Designing a minibinder against a GIY-YIG nuclease family protein

A methionine sat midway along the helical face of this site, with acidic side chains to either side and a strand and loop nearby. The target was a GIY-YIG nuclease family protein from Allomuricauda aequoris, and the binder was a helical miniprotein of 82 residues. Every structure and every shift in binding described here was computed, and none was measured.

Target sequence: MQFPMGVYQVKNLVNGRVLIDNSVDMESKWNRHKMELKLGNHRIKELQHDWNKYGESHFEFEVLSELKKSEAETVDYNKELKMLQTMVLEELKIENIY

Starting binder: DFARAFRRRFERELRRVRQATLREEFLRRLERLEAEFRAAGDDPEARRAIRARFEALLGLLQGYVRESAADRAARRRRRRRQ

Predicted complex (target, then binder):
């Protein structure tokens, strides 16, 4: 399974609440989220609380939209990823967000 | 017709998007709004709300195009000074 760059969600399977964000490297970002949550220092307090309460097995990482790498070399994908996230959020109309 | 005129405005800007994924996502959303606009029939409240969503989508596209062009121009200026 490969998670290049794009927009993703981390879903709490107990209550359906999601964290939606973007990354140039979604696999590395998911590993970083897990490390921060295990250490108890994740900046999103409500996500940290639910992780501590329900445990890792109740959270699912899902790619919502992949930003395919352009054949032209680009050093900064931040604007592209932010725009893609904006469009995904508008389409999904998710209300239960961390 | 509003939708046809809007599509021409939108496609003009869309040709300036270099990232293929973003072009595809912008076009898909335009097509969804066009379908909703047709489905609204003669309901003036629904048509007004959908027109506002058309303009919001174009605003996002235009903002992205302007920022991308500015970034490329700034990079070219830095290279010429080198």
């Amino acid at each position: 399974m490969q998670f290049p760059m794009g927009v993703y969600q981390v879903k709490n399977l107990v209550n359906g609440r999601v964290l939606i964000d973007n990354s140039v490297d979604m696999e590395s970002k998911w590993n970083r989220h897990k490390m921060e949550l295990k250490l108890g220092n994740h900046r999103i307090k409500e996500l940290q609380h639910d992780w501590n309460k329900y445990g890792e097995s109740h959270f699912e990482f899902e790619v919502l939209s992949e930003l395919k790498k352009s054949e032209a070399e680009t050093v900064d994908y931040n604007k592209e990823l932010k725009m893609l996230q904006t469009m995904v959020l508008e389409e999904l109309k998710i209300e239960n967000i961390y | 017709d509003f939708a046809r005129a809007f599509r021409r405005r939108f496609e003009r800007e869309l040709r300036r998007v270099r990232q293929a994924t973003l072009r595809e996502e912008f076009l898909r959303r335009l097509e969804r709004l066009e379908a909703e606009f047709r489905a609204a029939g003669d309901d003036p409240e629904a048509r007004r709300a959908i027109r506002a969503r058309f303009e919001a989508l174009l605003g996002l596209l235009q903002g992205y195009v302007r920022e991308s062009a500015a970034d490329r121009a700034a990079r070219r200026r830095r290279r010429r000074r080198q």

The binder's second and third helices faced that methionine, the target's Met87, and its neighbors. Each variant was compared with its parent, the best design up to that point.

1. We begin with E25D+L60Y. The binder's Glu25 lay against the target's Met87, close to the like-charged Glu91, while Leu60 touched the target's Met83 and Thr86. Predicted affinity decreased. Tyr60 gained a hydrogen bond to the target's Glu90, but the shorter Asp25 only grazed the surface. Either change could have been responsible.

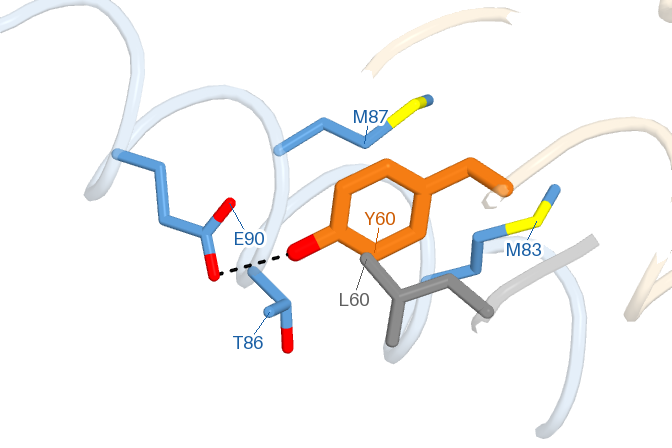
L60Y beside the target's Met83, Thr86, Met87 and Glu90, with the old side chain gray, the new one orange and target residues blue. Dashes in these pictures mark polar contacts in a single prediction; only those that persist from model to model count as bonds in the text.

2. Next came Y64F+R75K. Tyr64, in the third helix, hydrogen-bonded to the target's Glu80 and rested on Met83; Arg75 merely brushed the target's Val75 and Asp76. The variant came out behind in the prediction. Lys75 formed a salt bridge with Asp76, and Phe64 kept the packing but not the hydrogen bond. The missing hydroxyl was a plausible cost, though it was not tested alone.

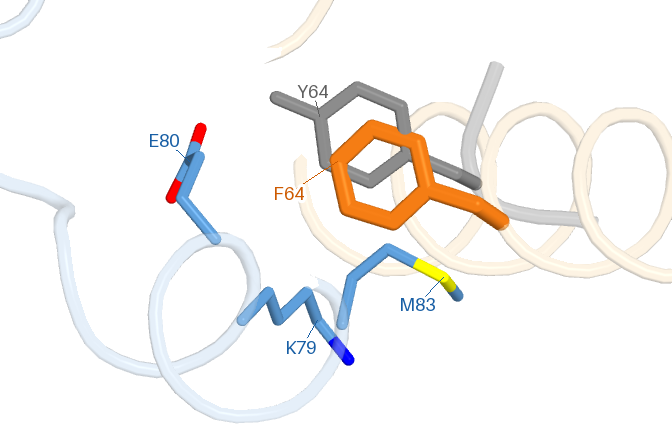
Y64F with the target's Lys79, Glu80 and Met83.

3. T21P altered the start of the second helix, where threonine touched the target's Leu67 and hydrogen-bonded to the Lys68 backbone. Predicted affinity increased, and this variant became the parent. Pro21 gave up the hydrogen bond but nestled against the target's Leu67, Lys68 and Ser70. Proline is well tolerated in a helix's first turn, and its rigid ring probably suited this loop.

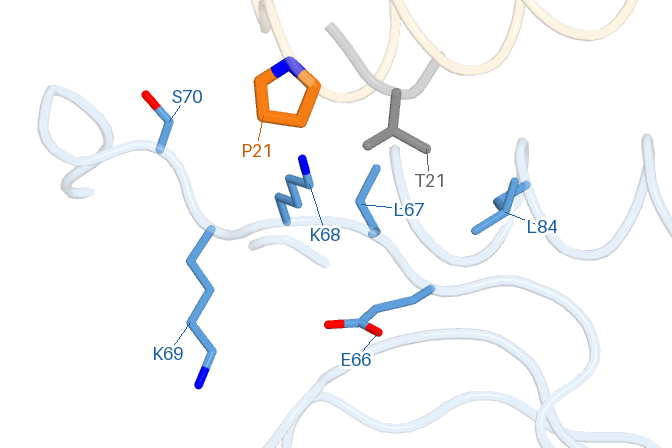
T21P beside the target's Leu67, Lys68 and Ser70.

4. E25H replaced a glutamate that now leaned on the target's Leu84. The modelled interaction got much weaker. His25 hydrogen-bonded to the target's Ser65 and Glu91, but the binder shifted and its Arg29 lost the salt bridge to Glu91. That rearrangement may have mattered more than histidine itself.

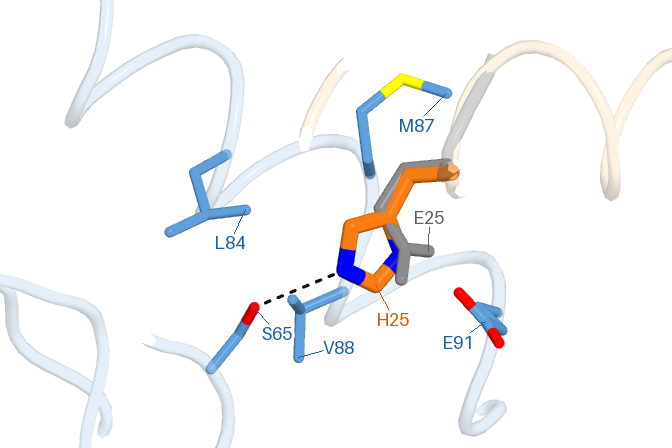
E25H near the target's Ser65, Met87 and Glu91, with the old binder laid onto the new pose.

5. P21I+R29L changed both the loop-facing proline and Arg29, which hydrogen-bonded to the target's Ser65, lay across Met87 and paired with Glu91. This was a far poorer predicted binder. No reliable binding arrangement emerged, so contacts could not separate the two changes.

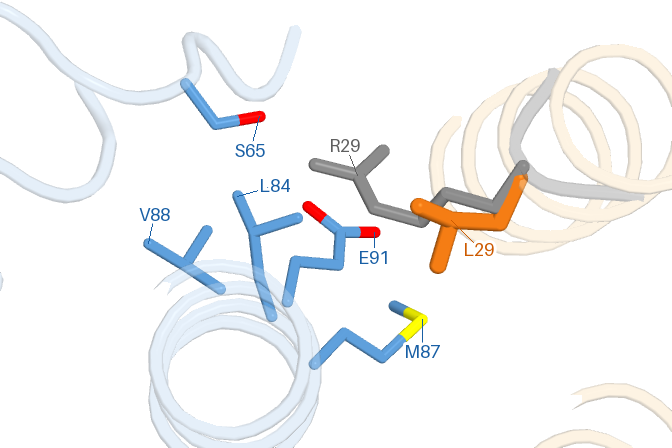
R29L near the target's Ser65, Met87 and Glu91, with the variant laid onto the parent's pose.

6. R29H changed only that arginine, the link between the target's Ser65 and Glu91. Predicted affinity fell sharply. His29 still touched Met87 and Glu91, but made neither the hydrogen bond nor the salt bridge. Shorter and mostly uncharged, it probably could not span these polar partners.

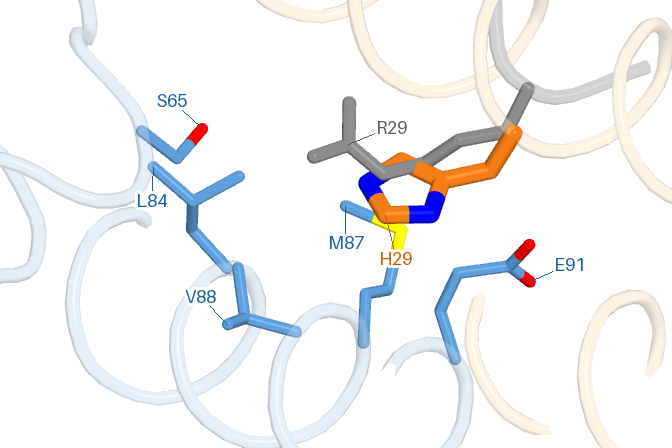
R29H with the target's Ser65, Met87 and Glu91.

7. P21M+Y64V replaced the proline at the target's loop and the tyrosine that touched its Lys79, Glu80 and Met83. The pair was expected to reduce affinity greatly, and the model could not place the binder with confidence. Methionine lacks proline's rigidity and valine lacks tyrosine's reach, so either might have contributed.

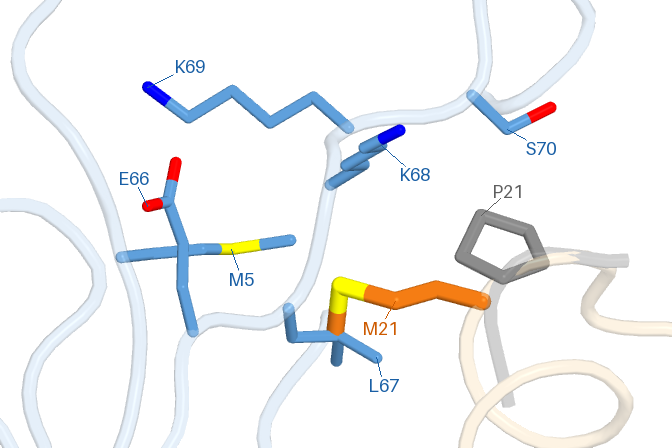
P21M near the target's Leu67, Lys68 and Ser70, with the variant laid onto the parent's pose.

8. P21Q put a flexible, polar side chain where the ring met the target's Leu67, Lys68 and Ser70. It came out far behind in the prediction, although Gln21 hydrogen-bonded to the backbone of the target's Glu66 and Lys68. As with threonine, backbone hydrogen bonding apparently counted for less than proline's compact fit.

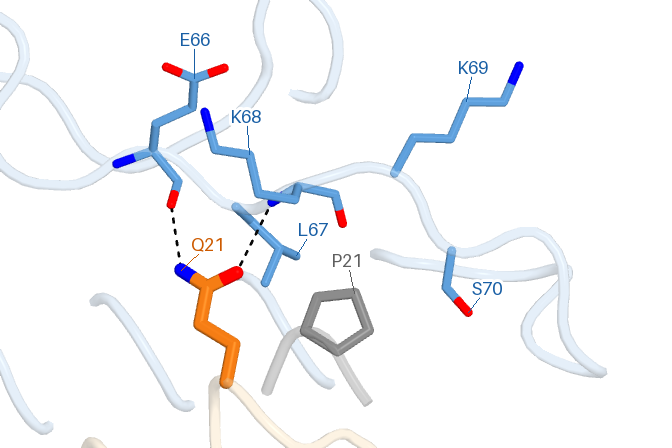
P21Q with the target's Glu66, Leu67, Lys68 and Ser70.

9. E25K+Y64Q reversed the charge beside the target's Leu84 and removed the aromatic ring from Glu80 and Met83. The modelled interaction weakened greatly, and no dependable complex was found. Lost ring packing or a new positive charge near the binder's own Arg29 might have explained it.

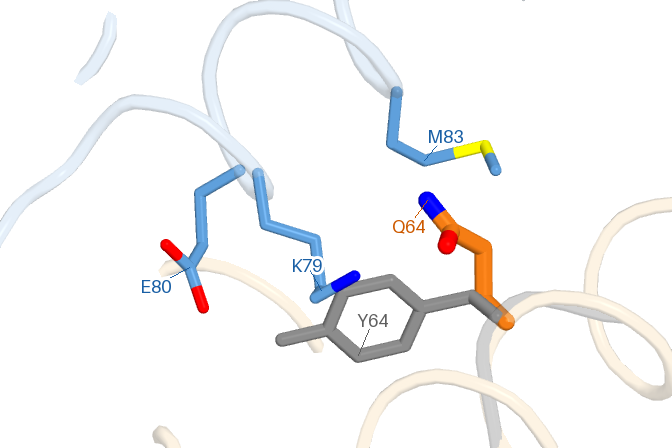
Y64Q near the target's Lys79, Glu80 and Met83, with the variant laid onto the parent's pose.

10. R29M exchanged the arginine over the target's Ser65, Met87 and Glu91 for a long, neutral side chain. Predicted affinity dropped steeply, and the binder's placement became uncertain. Methionine resembles arginine's greasy stem, which suggested that the charged tip was what mattered.

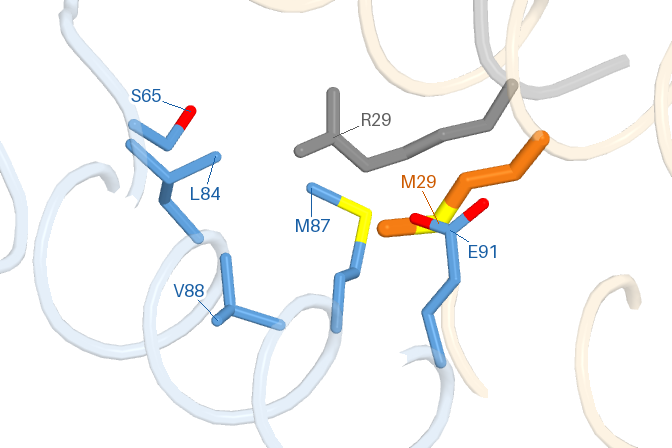
R29M near the target's Ser65, Met87 and Glu91, with the variant laid onto the parent's pose.

11. R29F set an aromatic ring in place of the same arginine, the partner of the target's Ser65 and Glu91. The result was a much poorer predicted binder. Phe29 touched the target's Met87, Val88 and Glu91, but neither it nor the binder's Arg32 formed a salt bridge with Glu91. Hydrophobic contact seemed no substitute for charge pairing.

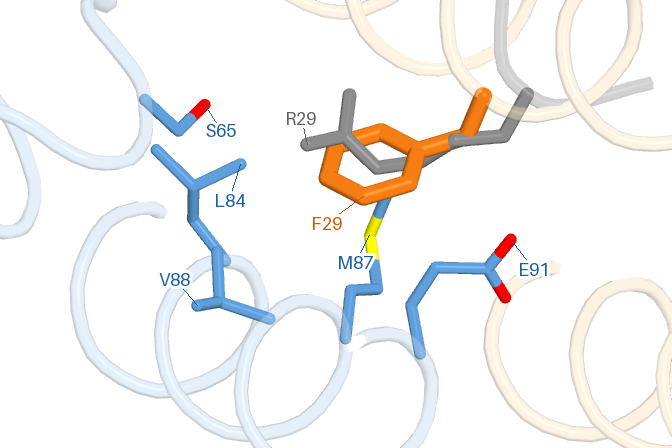
R29F with the target's Met87, Val88 and Glu91.

12. R32I moved one turn along the helix, to another arginine paired with the target's Glu91. The change was expected to reduce affinity greatly. Ile32 made no lasting contact with the target, so this second salt bridge was probably valuable too.

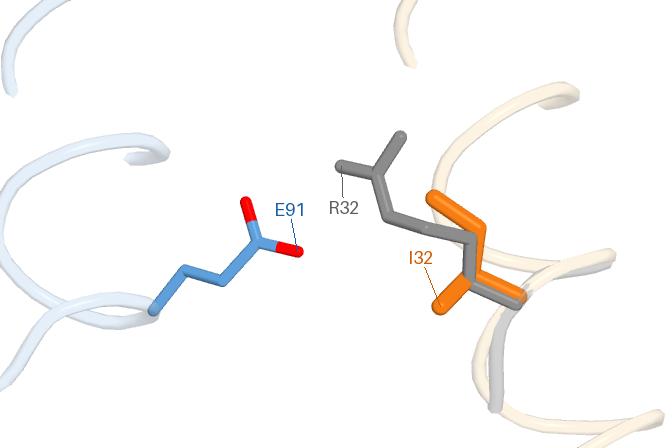
R32I with the target's Glu91.

13. In L22M+E36R, both changes fell in the second helix. Leu22 touched the target's Glu80, whereas Glu36 had no persistent partner. The variant came out ahead in the prediction, and both changes passed into the new parent. Met22 reached the target's Met87 as well as Glu80, while Arg36 stayed free. Elsewhere, the binder's Arg53 gained a salt bridge to the target's Glu90, and Glu25 a hydrogen bond to Ser65. Better packing or a more positive charge near this acidic surface could have helped; neither change was isolated.

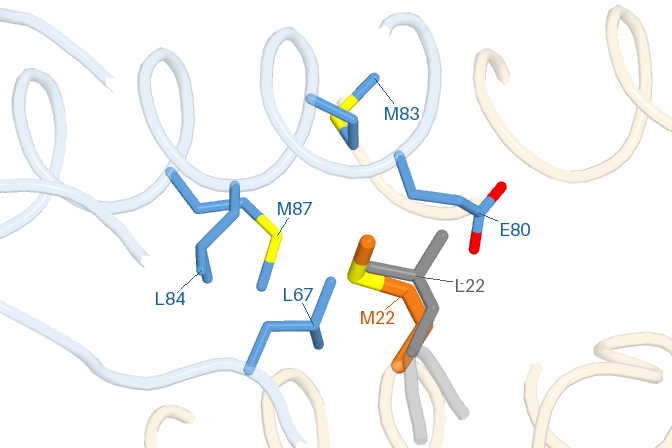
L22M with the target's Glu80, Met83, Leu84 and Met87.

14. E25H+S68R replaced Glu25, which touched the target's Ser65 and Leu84, and the binder's Ser68, which had no regular contact. Predicted affinity decreased. The binder shifted, and His25 hydrogen-bonded to the target's Glu66 backbone. Arg68 paired with the target's Glu80 but also approached its Lys79, where repulsion may have offset the gain.

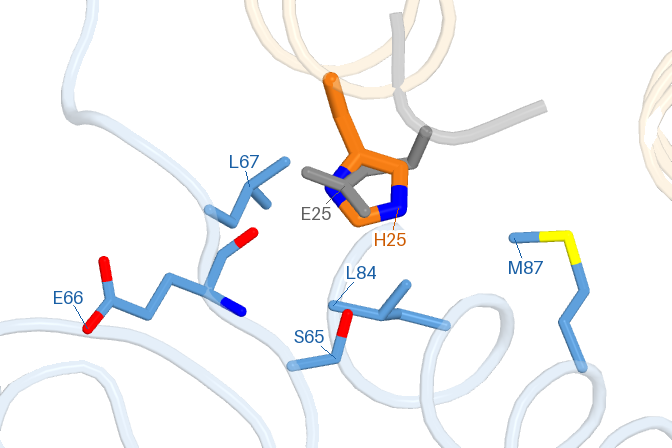
E25H with the target's Ser65, Glu66 and Leu84.

15. R53A trimmed a third-helix arginine that paired with the target's Glu90 and hydrogen-bonded to the backbone of Glu90 and Glu91, while lying near Lys93. The modelled interaction got weaker. Ala53 no longer reached the target. Arginine's polar contacts had apparently outweighed any repulsion from the lysine.

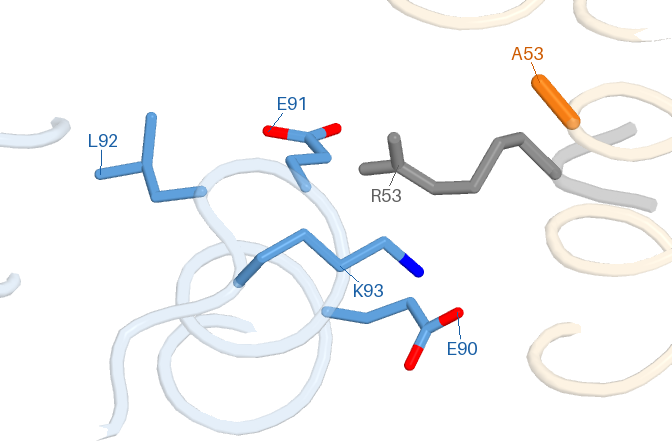
R53A with the target's Glu90, Glu91 and Lys93.

16. L60T shortened a leucine that rested on the target's Thr86, Met87 and Glu90. This was a poorer predicted binder. Thr60 only skimmed the target's Met83 and Met87, and the binder's Met22 and Phe26 each lost a methionine contact. Leucine probably helped hold this hydrophobic cluster together.

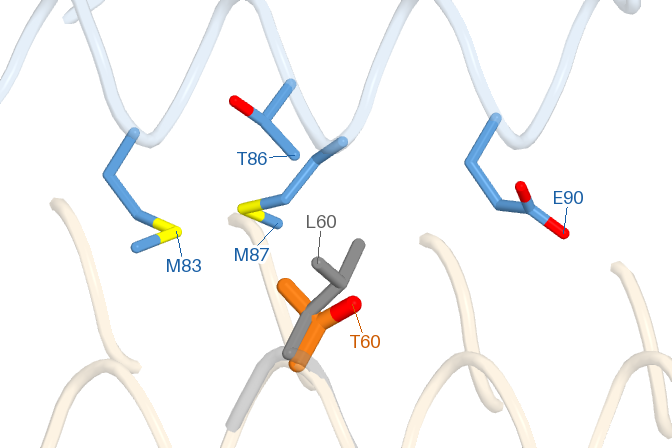
L60T with the target's Met83, Thr86, Met87 and Glu90.

17. R53Q+L60I changed the arginine paired with the target's Glu90 and the leucine over Thr86 and Met87. Predicted affinity decreased greatly. Gln53 scarcely reached the target's Lys93. Ile60 kept its own packing, yet the binder's Met22 and Phe26 lost the same contacts as with threonine. A branch close to the backbone may have disturbed the cluster, adding to the loss of arginine.

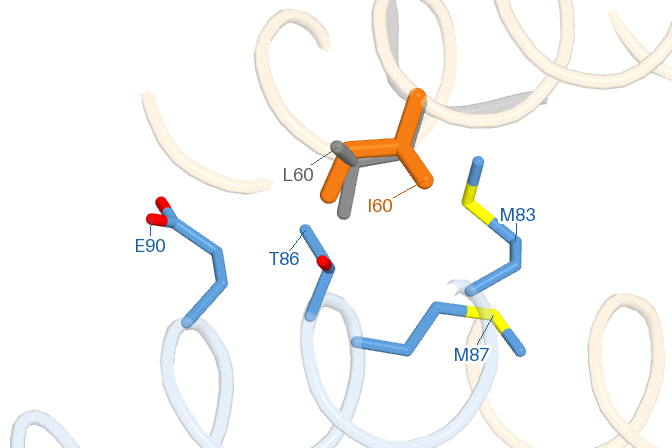
L60I with the target's Met83, Thr86, Met87 and Glu90.

18. E25H was tried alone on the current parent, where glutamate touched the target's Ser65 and Leu84. Predicted affinity was essentially unchanged, and the parent was kept. His25 preserved both contacts and added the target's Glu66 backbone and Met87, while the binder's Arg29 lost its bond to Ser65 but stayed paired with Glu91. Histidine's effect thus seemed to depend on the surrounding design, and Arg68 became the likelier cause of the decline in variant 14.

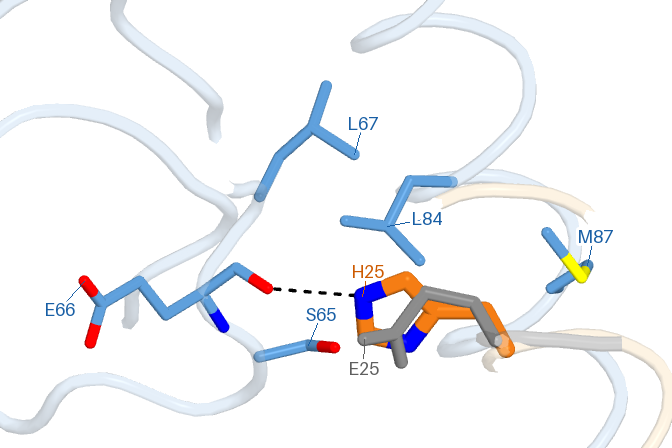
E25H with the target's Ser65, Glu66, Leu84 and Met87.

The best design was variant 13, carrying T21P+L22M+E36R. It was a far better predicted binder than the starting design, and its interface was modelled with confidence.

Final binder: DFARAFRRRFERELRRVRQAPMREEFLRRLERLEARFRAAGDDPEARRAIRARFEALLGLLQGYVRESAADRAARRRRRRRQ

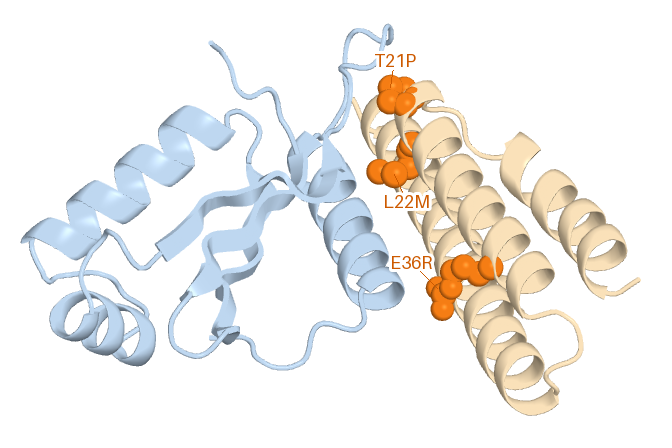
The final complex, with the target pale blue, the binder pale orange and the side chains that differ from the start as orange spheres.

So what did this target want? The predictions favored a hydrophobic center, with the binder's Met22, Phe26 and Leu60 covering the target's Met83 and Met87. Beside it, they favored arginines at binder positions 29, 32 and 53, paired with the target's Glu91 and Glu90. Compact, rigid Pro21 suited the target's loop. The binder's Tyr64 offered a ring to the target's Met83 and a hydroxyl to Glu80, although it was only ever changed in pairs. Binder position 25 accepted glutamate or, in one background, histidine.

The predictions argued against neutral replacements for those arginines, a flexible side chain at 21, a small polar one at 60, and probably a positive charge near the target's Lys79. New hydrogen bonds were generally a poor trade when they came at the expense of existing packing or salt bridges.